# A minibinder against a bacterial cold shock domain

The starting design is a 73-residue helical minibinder that rests its third and fourth helices, and the loop between them, against the strands and neighbouring loops of a bacterial cold shock domain-containing protein.

Starting design: SPYIRRRIKILMKKLDKILRRLGLEKERRAVVRAYKEGKYKELVEAITKAAKHLDEKDVQVVEQLVYLAQMEQ

Target: MEESRVAGTVKWFSDGKGYGFITRDEGKDVFVHFSGIRAGGPRSLSEGDKVEFSIETDQRGPRATDLVVTESAPRQSYSRW

Here is the predicted structure of the unmutated complex.
């Protein structure tokens, strides 16, 4: 039984910095570093991506690990106006 | 939990120093205000916004603060 799998939505992710936060419920954010994305997956995430992951805790605190994108965020209409 | 709140206080001092060093005064004021008002949901939002500007070496403070602040909700 893989009791550690958790679903969430990417709150934001900085491609340049390589980290971000994921929210499960309002106010329940979990840190994600790009190294926590499952091997072979994307090296970056987009706001609104639906994700599934495990949580591992060390001296730095809890982090998302073995993360996969389960549903890509909808494309937004851009206005540069 | 008084233990968690004490740890939050320590980490807030570290974050304040980081934000001052980086000149992120707008972000610092938002974070400090939310903390002083005890608004931990707003604190988490302010901290995660500020984290966009931090280097990888400084982000551990944010990582721990977000976790602990959410435990005190």
């Amino acid at each position: 039984m893989e009791e550690s799998r958790v679903a969430g939505t990417v709150k934001w992710f900085s491609d340049g910095k390589g980290y971000g936060f994921i929210t499960r419920d309002e106010g329940k954010d979990v840190f994600v570093h790009f190294s926590g994305i499952r091997a072979g997956g994307p090296r970056s995430l987009s706001e609104g991506d639906k994700v599934e992951f495990s949580i591992e805790t060390d001296q730095r605190g809890p982090r998302a690990t073995d993360l996969v994108v389960t549903e890509s965020a909808p494309r937004q209409s851009y206005s540069r106006w | 939990s008084p233990y968690i709140r004490r740890r939050i206080k320590i980490l807030m001092k570290k974050l304040d120093k980081i934000l001052r060093r980086l000149g992120l005064e707008k972000e610092r004021r938002a974070v400090v205000r939310a903390y002083k008002e005890g608004k931990y949901k707003e604190l988490v939002e302010a901290i995660t916004k500020a984290a966009k500007h931090l280097d990888e070496k400084d982000v551990q403070v944010v990582e721990q603060l977000v976790y602990l602040a959410q435990m005190e909700q």

From helix 3, binder T48, A51 and K52 gather around target W12. From helix 4, binder V59, V62 and V66 cover the target's aromatic Y19, F21 and F31. Binder Q60, E63, Q64 and Y67 meet the target's R60 to R63 segment, while the binder's loop reaches target K17, Y19 and H33.

All structures and binding changes here come from a model's predictions for each variant, not from measurements.

## 1. Q70L

Predicted affinity falls sharply with Q70L. The glutamine lies against target K28 and D29 and hydrogen bonds to the D29 backbone, whereas the leucine variant has no reliable binding pose. Leucine's side chain cannot form that bond, which plausibly explains the loss. The starting design remains the baseline, the best design so far.

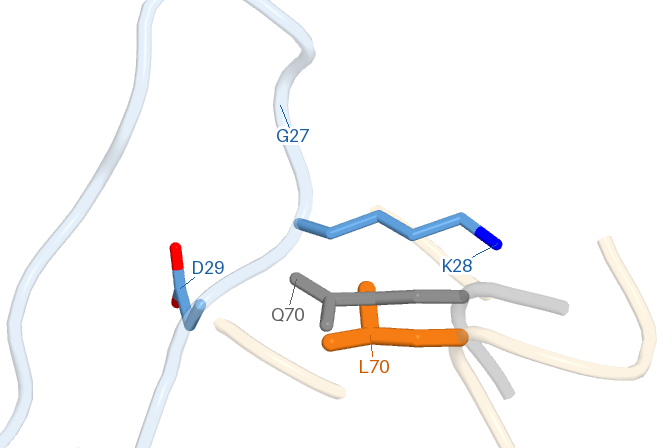
Q70L beside target G27, K28 and D29, with the old side chain gray, the new one orange and target residues blue. Each close-up shows one of several predicted models, with close polar atoms joined by dashes; some don't hold up in repeat predictions, and the text doesn't count them.

## 2. D55L, Q64Y, Q70W

Together, D55L, Q64Y and Q70W make a far poorer predicted binder, which the model cannot place with confidence. They replace side chains that form a salt bridge with target K17, lean on target R60 and bond to the backbone of target D29. Losing Q70 again may be enough, but its share is not isolated.

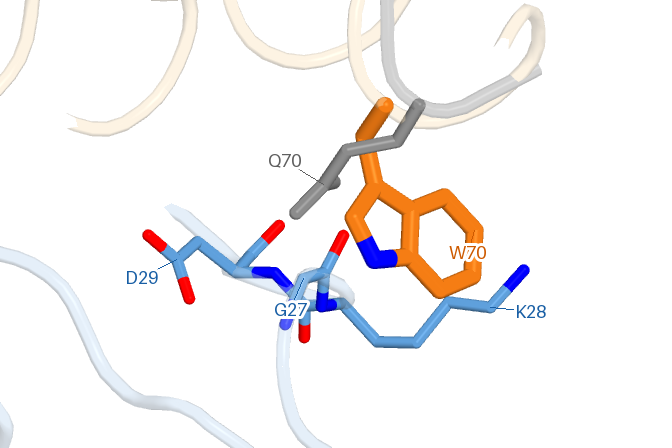
Q70W near target K28 and D29, overlaid on the baseline pose.

## 3. E45D, E63M, V66R

The predicted effect of E45D, E63M and V66R is negative. In the baseline, the glutamates pair with target K11 and R63, and the valine touches target F21. The variant's pose is uncertain, though pressing a large, charged arginine into a valine's nonpolar site is one possible cost.

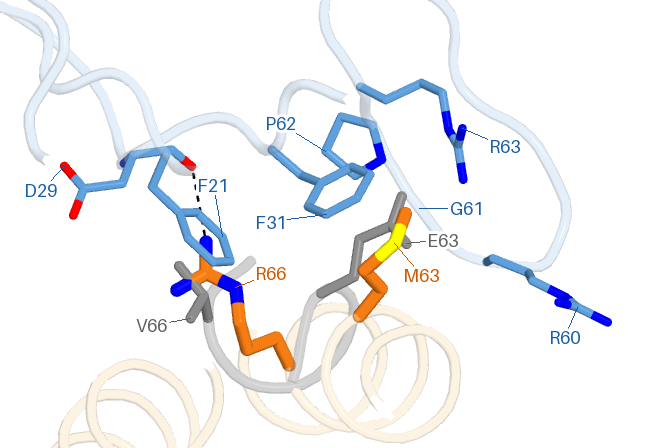
E63M and V66R with target F21, D29, F31 and R63.

## 4. E45P, D55I, E56A

With E45P, D55I and E56A, predicted affinity falls. The original acids form salt bridges with target K11 and K17 and a hydrogen bond with target H33. Their replacements cannot do this, proline may also distort helix 3, and no dependable pose emerges to separate these causes.

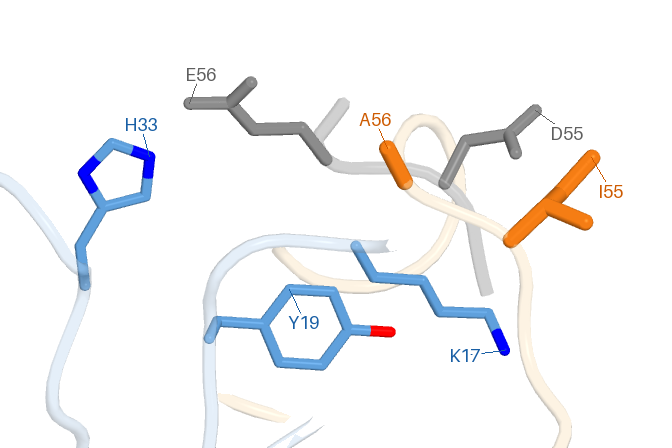
D55I and E56A near target K17, Y19 and H33.

## 5. K26R, D55Y, E63Q

The variant carrying K26R, D55Y and E63Q is a better predicted binder and becomes the baseline. Binder Q63 stays against target F31 and trades the salt bridge with target R63 for hydrogen bonds to that residue and to the backbone of target R60, G61 and P62. An amide can donate hydrogen bonds as well as accept them, so it may suit this backbone better than a carboxylate does.

Binder Y55 gives up the salt bridge and only grazes target K17 and Y19, and position 26 has no consistent contact before or after. Binder T48 gains a hydrogen bond to target K11 but loses its packing against target W12. E63Q is the likeliest contributor, although it is not tested alone.

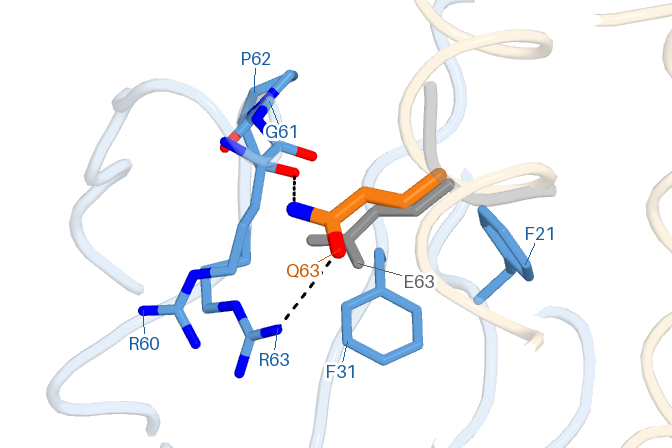
E63Q among target F31, R60, G61, P62 and R63.

## 6. Q63S, Q64Y, Q70T

Q63S, Q64Y and Q70T have a strongly negative predicted effect and leave the pose unresolved. Serine and threonine are polar, but probably too short to reproduce the bonds that binder Q63 and Q70 make to the target backbone. Tyrosine also adds bulk where the glutamine meets target R60.

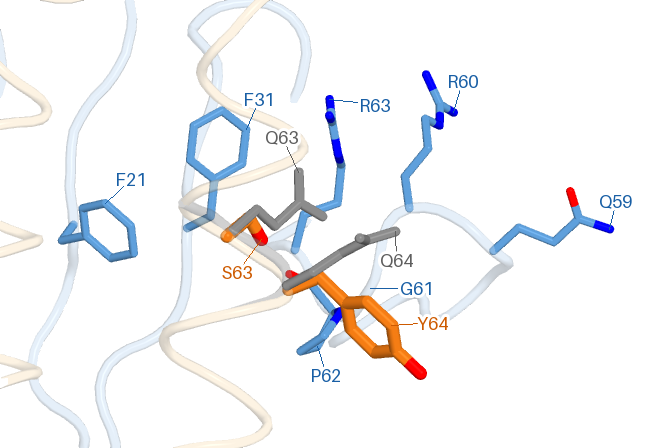
Q63S and Q64Y on the baseline pose, beside target F31 and Q59 to R63.

## 7. A51L, Q63R, Q64F

Predicted affinity falls steeply under A51L, Q63R and Q64F. Without a trustworthy new pose, the old contacts are the only guide. Leucine may crowd target W12, where alanine fits, and arginine replaces the Q63 amide with a positive charge near target R60 and R63. The phenylalanine's contribution is unclear.

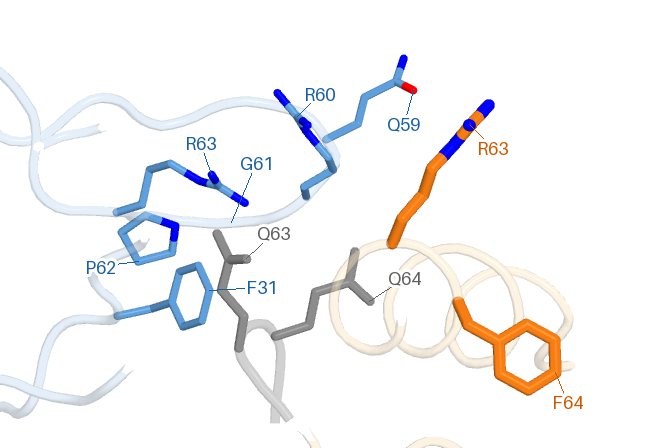
Q63R and Q64F superimposed on the baseline pose, with target F31, R60 and R63.

## 8. A51I, E56H, Q63K

Combining A51I, E56H and Q63K gives a much poorer predicted binder, again with uncertain placement. As in step 7, a larger residue faces target W12 and a cation faces the target's arginines, so the same costs may apply. The glutamate that bonds to target H33 is also gone.

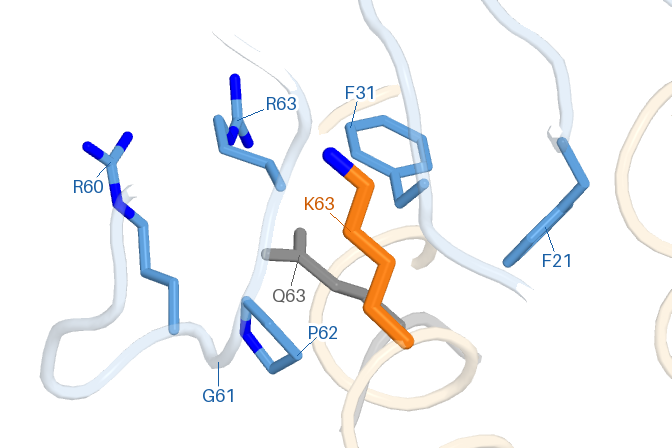
Q63K near target F31, R60 and R63, laid onto the baseline pose.

## 9. Y55S, K57E, Q64E

Y55S, K57E and Q64E leave predicted affinity about level and are not kept. Serine brushes target K17 and Y19 as lightly as tyrosine does, and position 57 still has no regular partner. Binder E64 stays against target R60, with a backbone-to-backbone hydrogen bond that requires no particular side chain. These positions appear to have some latitude.

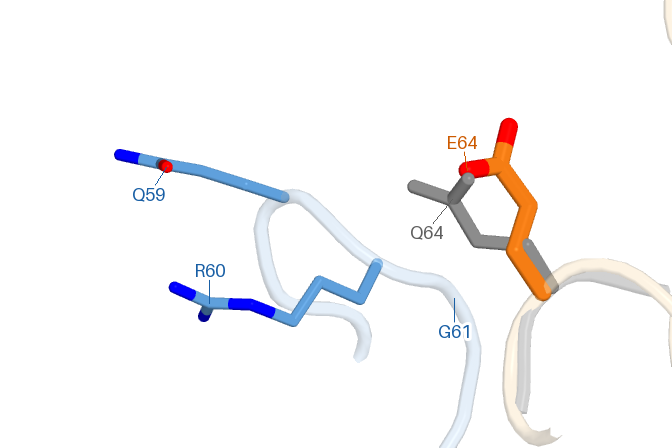
Q64E alongside target Q59, R60 and G61.

## 10. Q70E

On its own, Q70E has a negative predicted effect. Glutamate preserves both the contact with target K28 and the bond to the backbone of target D29, but brings a negative charge close to that aspartate. Since the shape hardly changes, repulsion is the likely cause.

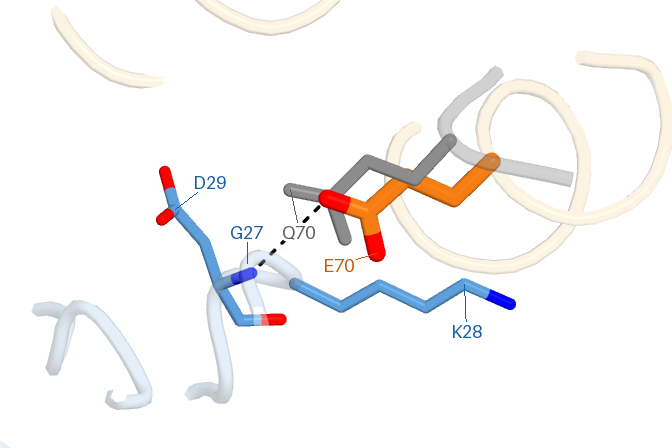
Q70E next to target K28 and D29.

## 11. T48I

Predicted affinity rises with T48I, which joins the baseline. Threonine hydrogen bonds to target K11 and touches target F21. Isoleucine gives up that bond but packs against target W12, F21 and D29, while the backbone hydrogen bond to target W12 persists. This single substitution suggests that covering the aromatic surface is worth more here than the polar contact.

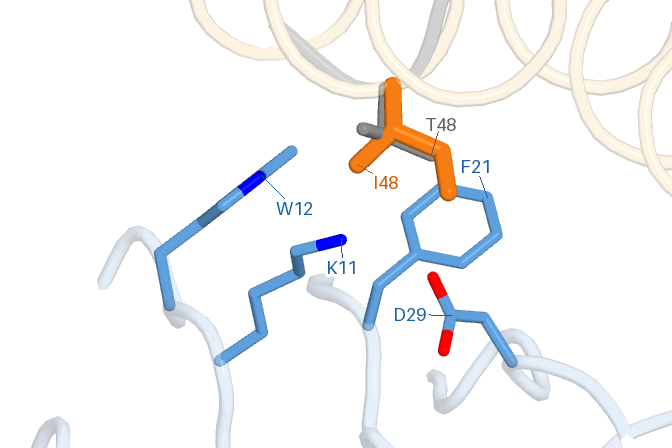
T48I amid target K11, W12, F21 and D29.

## 12. E45Q, K52W, V59I

The predicted effect of E45Q, K52W and V59I is roughly neutral, so the baseline stands. Binder Q45 hydrogen bonds to target K11 and D29, removing both a salt bridge and an approach between like charges. Tryptophan adds contact with target S14, isoleucine keeps valine's contacts with target Y19 and F31, and binder Q60 loses its bond to target R60. These changes may be individually small or may cancel.

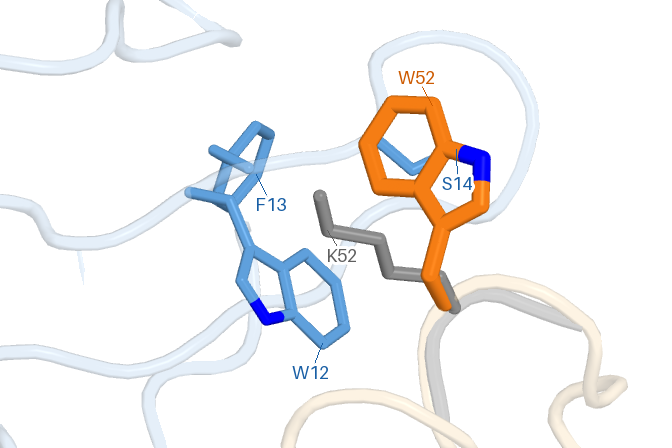
K52W beside target W12, F13 and S14.

## 13. I48K

I48K yields a far poorer predicted binder. Where isoleucine nestles against target W12, F21 and D29, lysine leaves the model without a convincing complex. Despite the nearby aspartate, a charge seems ill suited to this largely aromatic site, which also borders target K11.

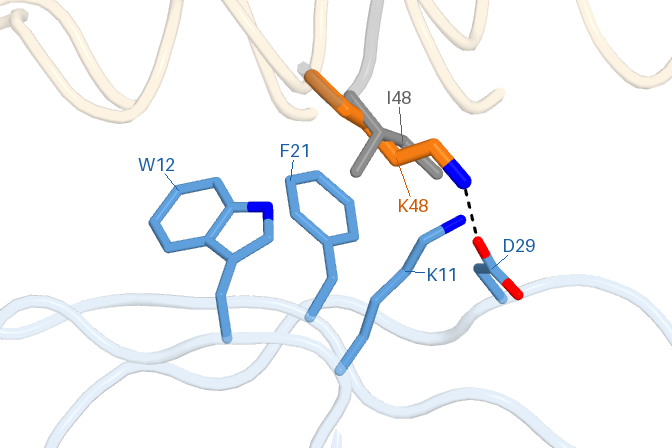
I48K with target K11, W12, F21 and D29.

## 14. K57P, Q60F, Y67A

With K57P, Q60F and Y67A, predicted affinity rises, and all three enter the baseline. Binder F60 loses glutamine's hydrogen bond to target R60 but still lies against it and now reaches target F31, extending the nonpolar cover. Binder A67 keeps contact with target P62 while releasing target G61. Proline makes no lasting target contact, though it may steady the start of helix 4. The gain cannot be assigned to any one substitution.

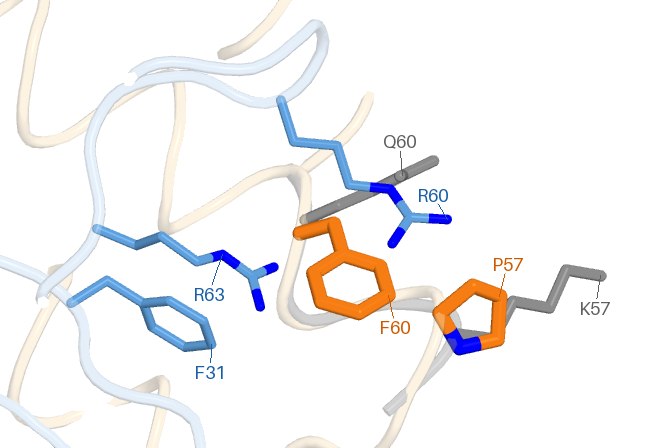
Q60F and K57P, shown with target F31, R60 and R63.

## 15. Q63R, Q64W, Q70N

The predicted effect of Q63R, Q64W and Q70N is strongly negative. The new arginine forms a salt bridge with target D58, but loses the bond to the backbone of target P62 and sits near the positive target R63. Tryptophan spreads over target T57 and Q59 to P62, while asparagine keeps the backbone bond to target D29 but no longer packs against it.

Elsewhere, binder V66 gains contact with target D29, binder E56 loses its bond to target H33, and binder F60 leaves target F31. Repulsion and the disturbed contacts may outweigh the added ones.

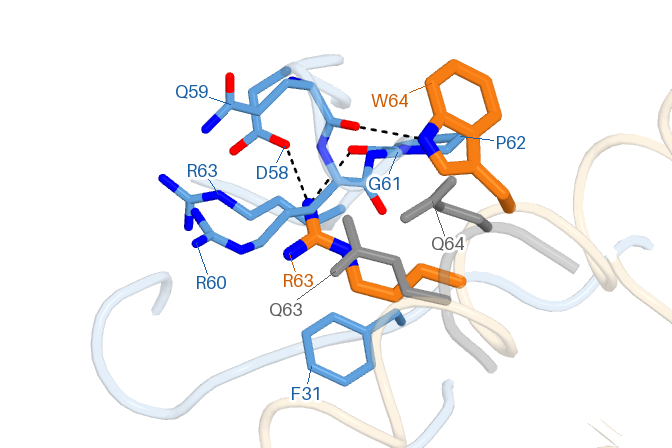
Q63R and Q64W against target F31 and D58 to R63.

## 16. Q64R

Predicted affinity is essentially unchanged by Q64R, which is not carried forward. Arginine retains the packing and backbone bond with target R60 and adds a hydrogen bond to the backbone of target Q59. Taken with step 9, this suggests that position 64 accepts either charge.

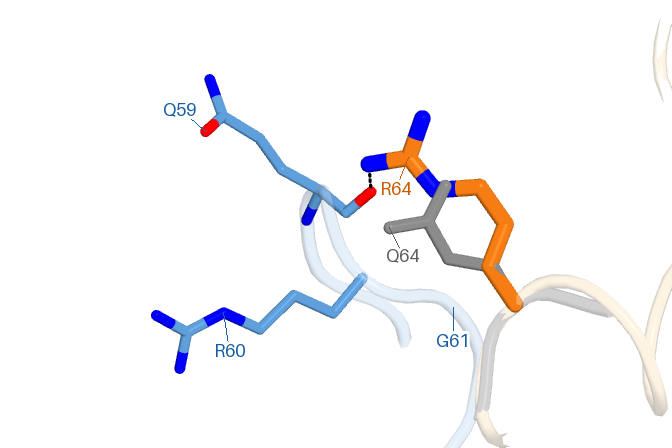
Q64R near target Q59, R60 and G61.

## 17. I48R, H53W, L54M

After I48R, H53W and L54M, predicted affinity falls a long way, and the binder has no well-defined pose. In the baseline, binder H53 only skims target K17, and binder L54 bonds to target K17 and Y19 through its backbone. Exchanging isoleucine's packing for a charge is the main suspect, given step 13, though the other substitutions may contribute.

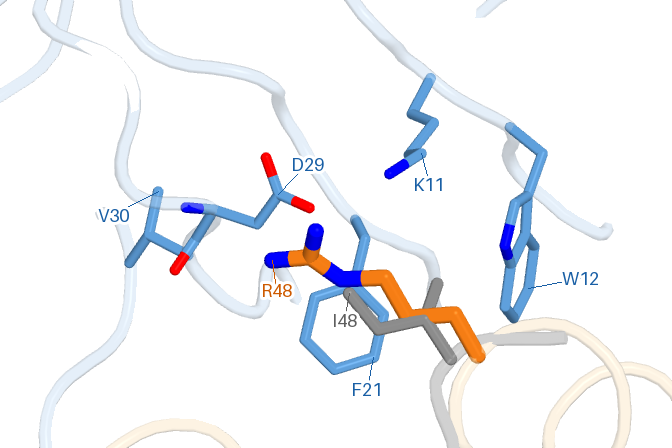
I48R overlaid on the baseline pose, among target K11, W12, F21 and D29.

## 18. L54F, Y55E, V59F

L54F, Y55E and V59F produce a much poorer predicted binder. The phenylalanines keep their predecessors' partners, but binder E55 barely reaches target K17 and Y19, where Y55 in this baseline packs and makes a backbone bond. Binder E56 also loses its bond to target H33, and binder F60 its contact with target F31. Extra bulk may displace these neighbours, although the contacts only partly explain so large a drop.

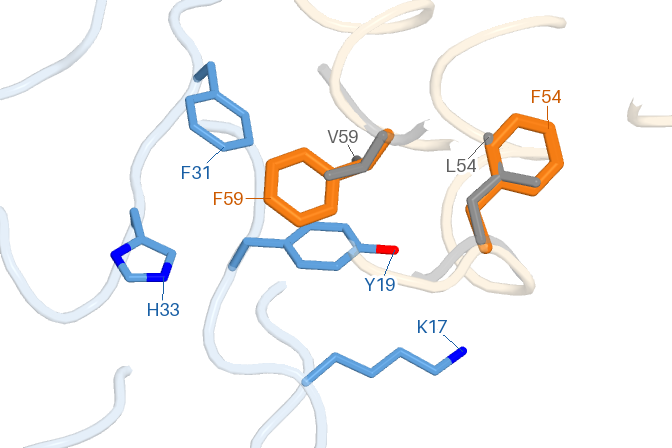
V59F and L54F with target K17, Y19, F31 and H33.

## The final design and what the target favors

The best design is the baseline from step 14, a far better predicted binder than the start. It carries K26R, T48I, D55Y, K57P, Q60F, E63Q and Y67A.

Final design: SPYIRRRIKILMKKLDKILRRLGLERERRAVVRAYKEGKYKELVEAIIKAAKHLYEPDVFVVQQLVALAQMEQ

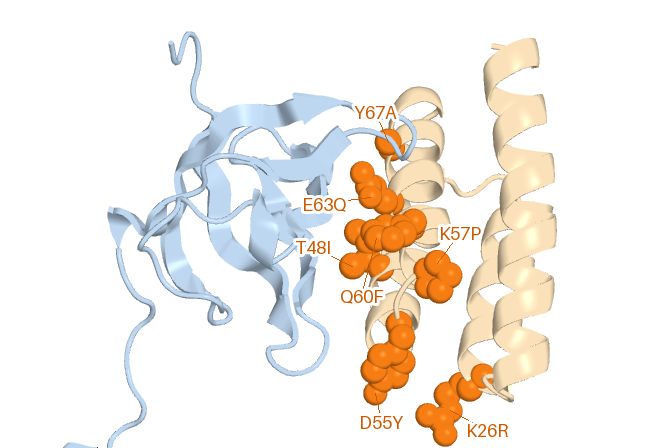
The final complex, with the target pale blue, the binder pale orange and side chains that differ from the start as orange spheres.

The predictions favor nonpolar cover over the target's aromatic face. The clearest case is isoleucine at binder position 48, against target W12 and F21. Binder A51, V59, F60, V62 and V66 complete that cover, though their individual contributions are not isolated.

Beside this patch, the predictions favor neutral amides long enough to reach the target backbone: glutamine at binder position 63 for target R60 to P62, and at binder position 70 for target D29. The binder's loop holds target K17 and Y19 mainly through backbone bonds, and target H33 through E56. Binder positions 57 and 64 allow some variety, and alanine suffices at 67 in the final design.

The predictions argue most directly against a positive charge at binder position 48 and against leucine or glutamate at 70. On the weaker evidence of combined substitutions, they also disfavor positive charge at 63, shorter side chains at 63 or 70, larger ones at 51, and aromatic rings at 54, 59 or 64.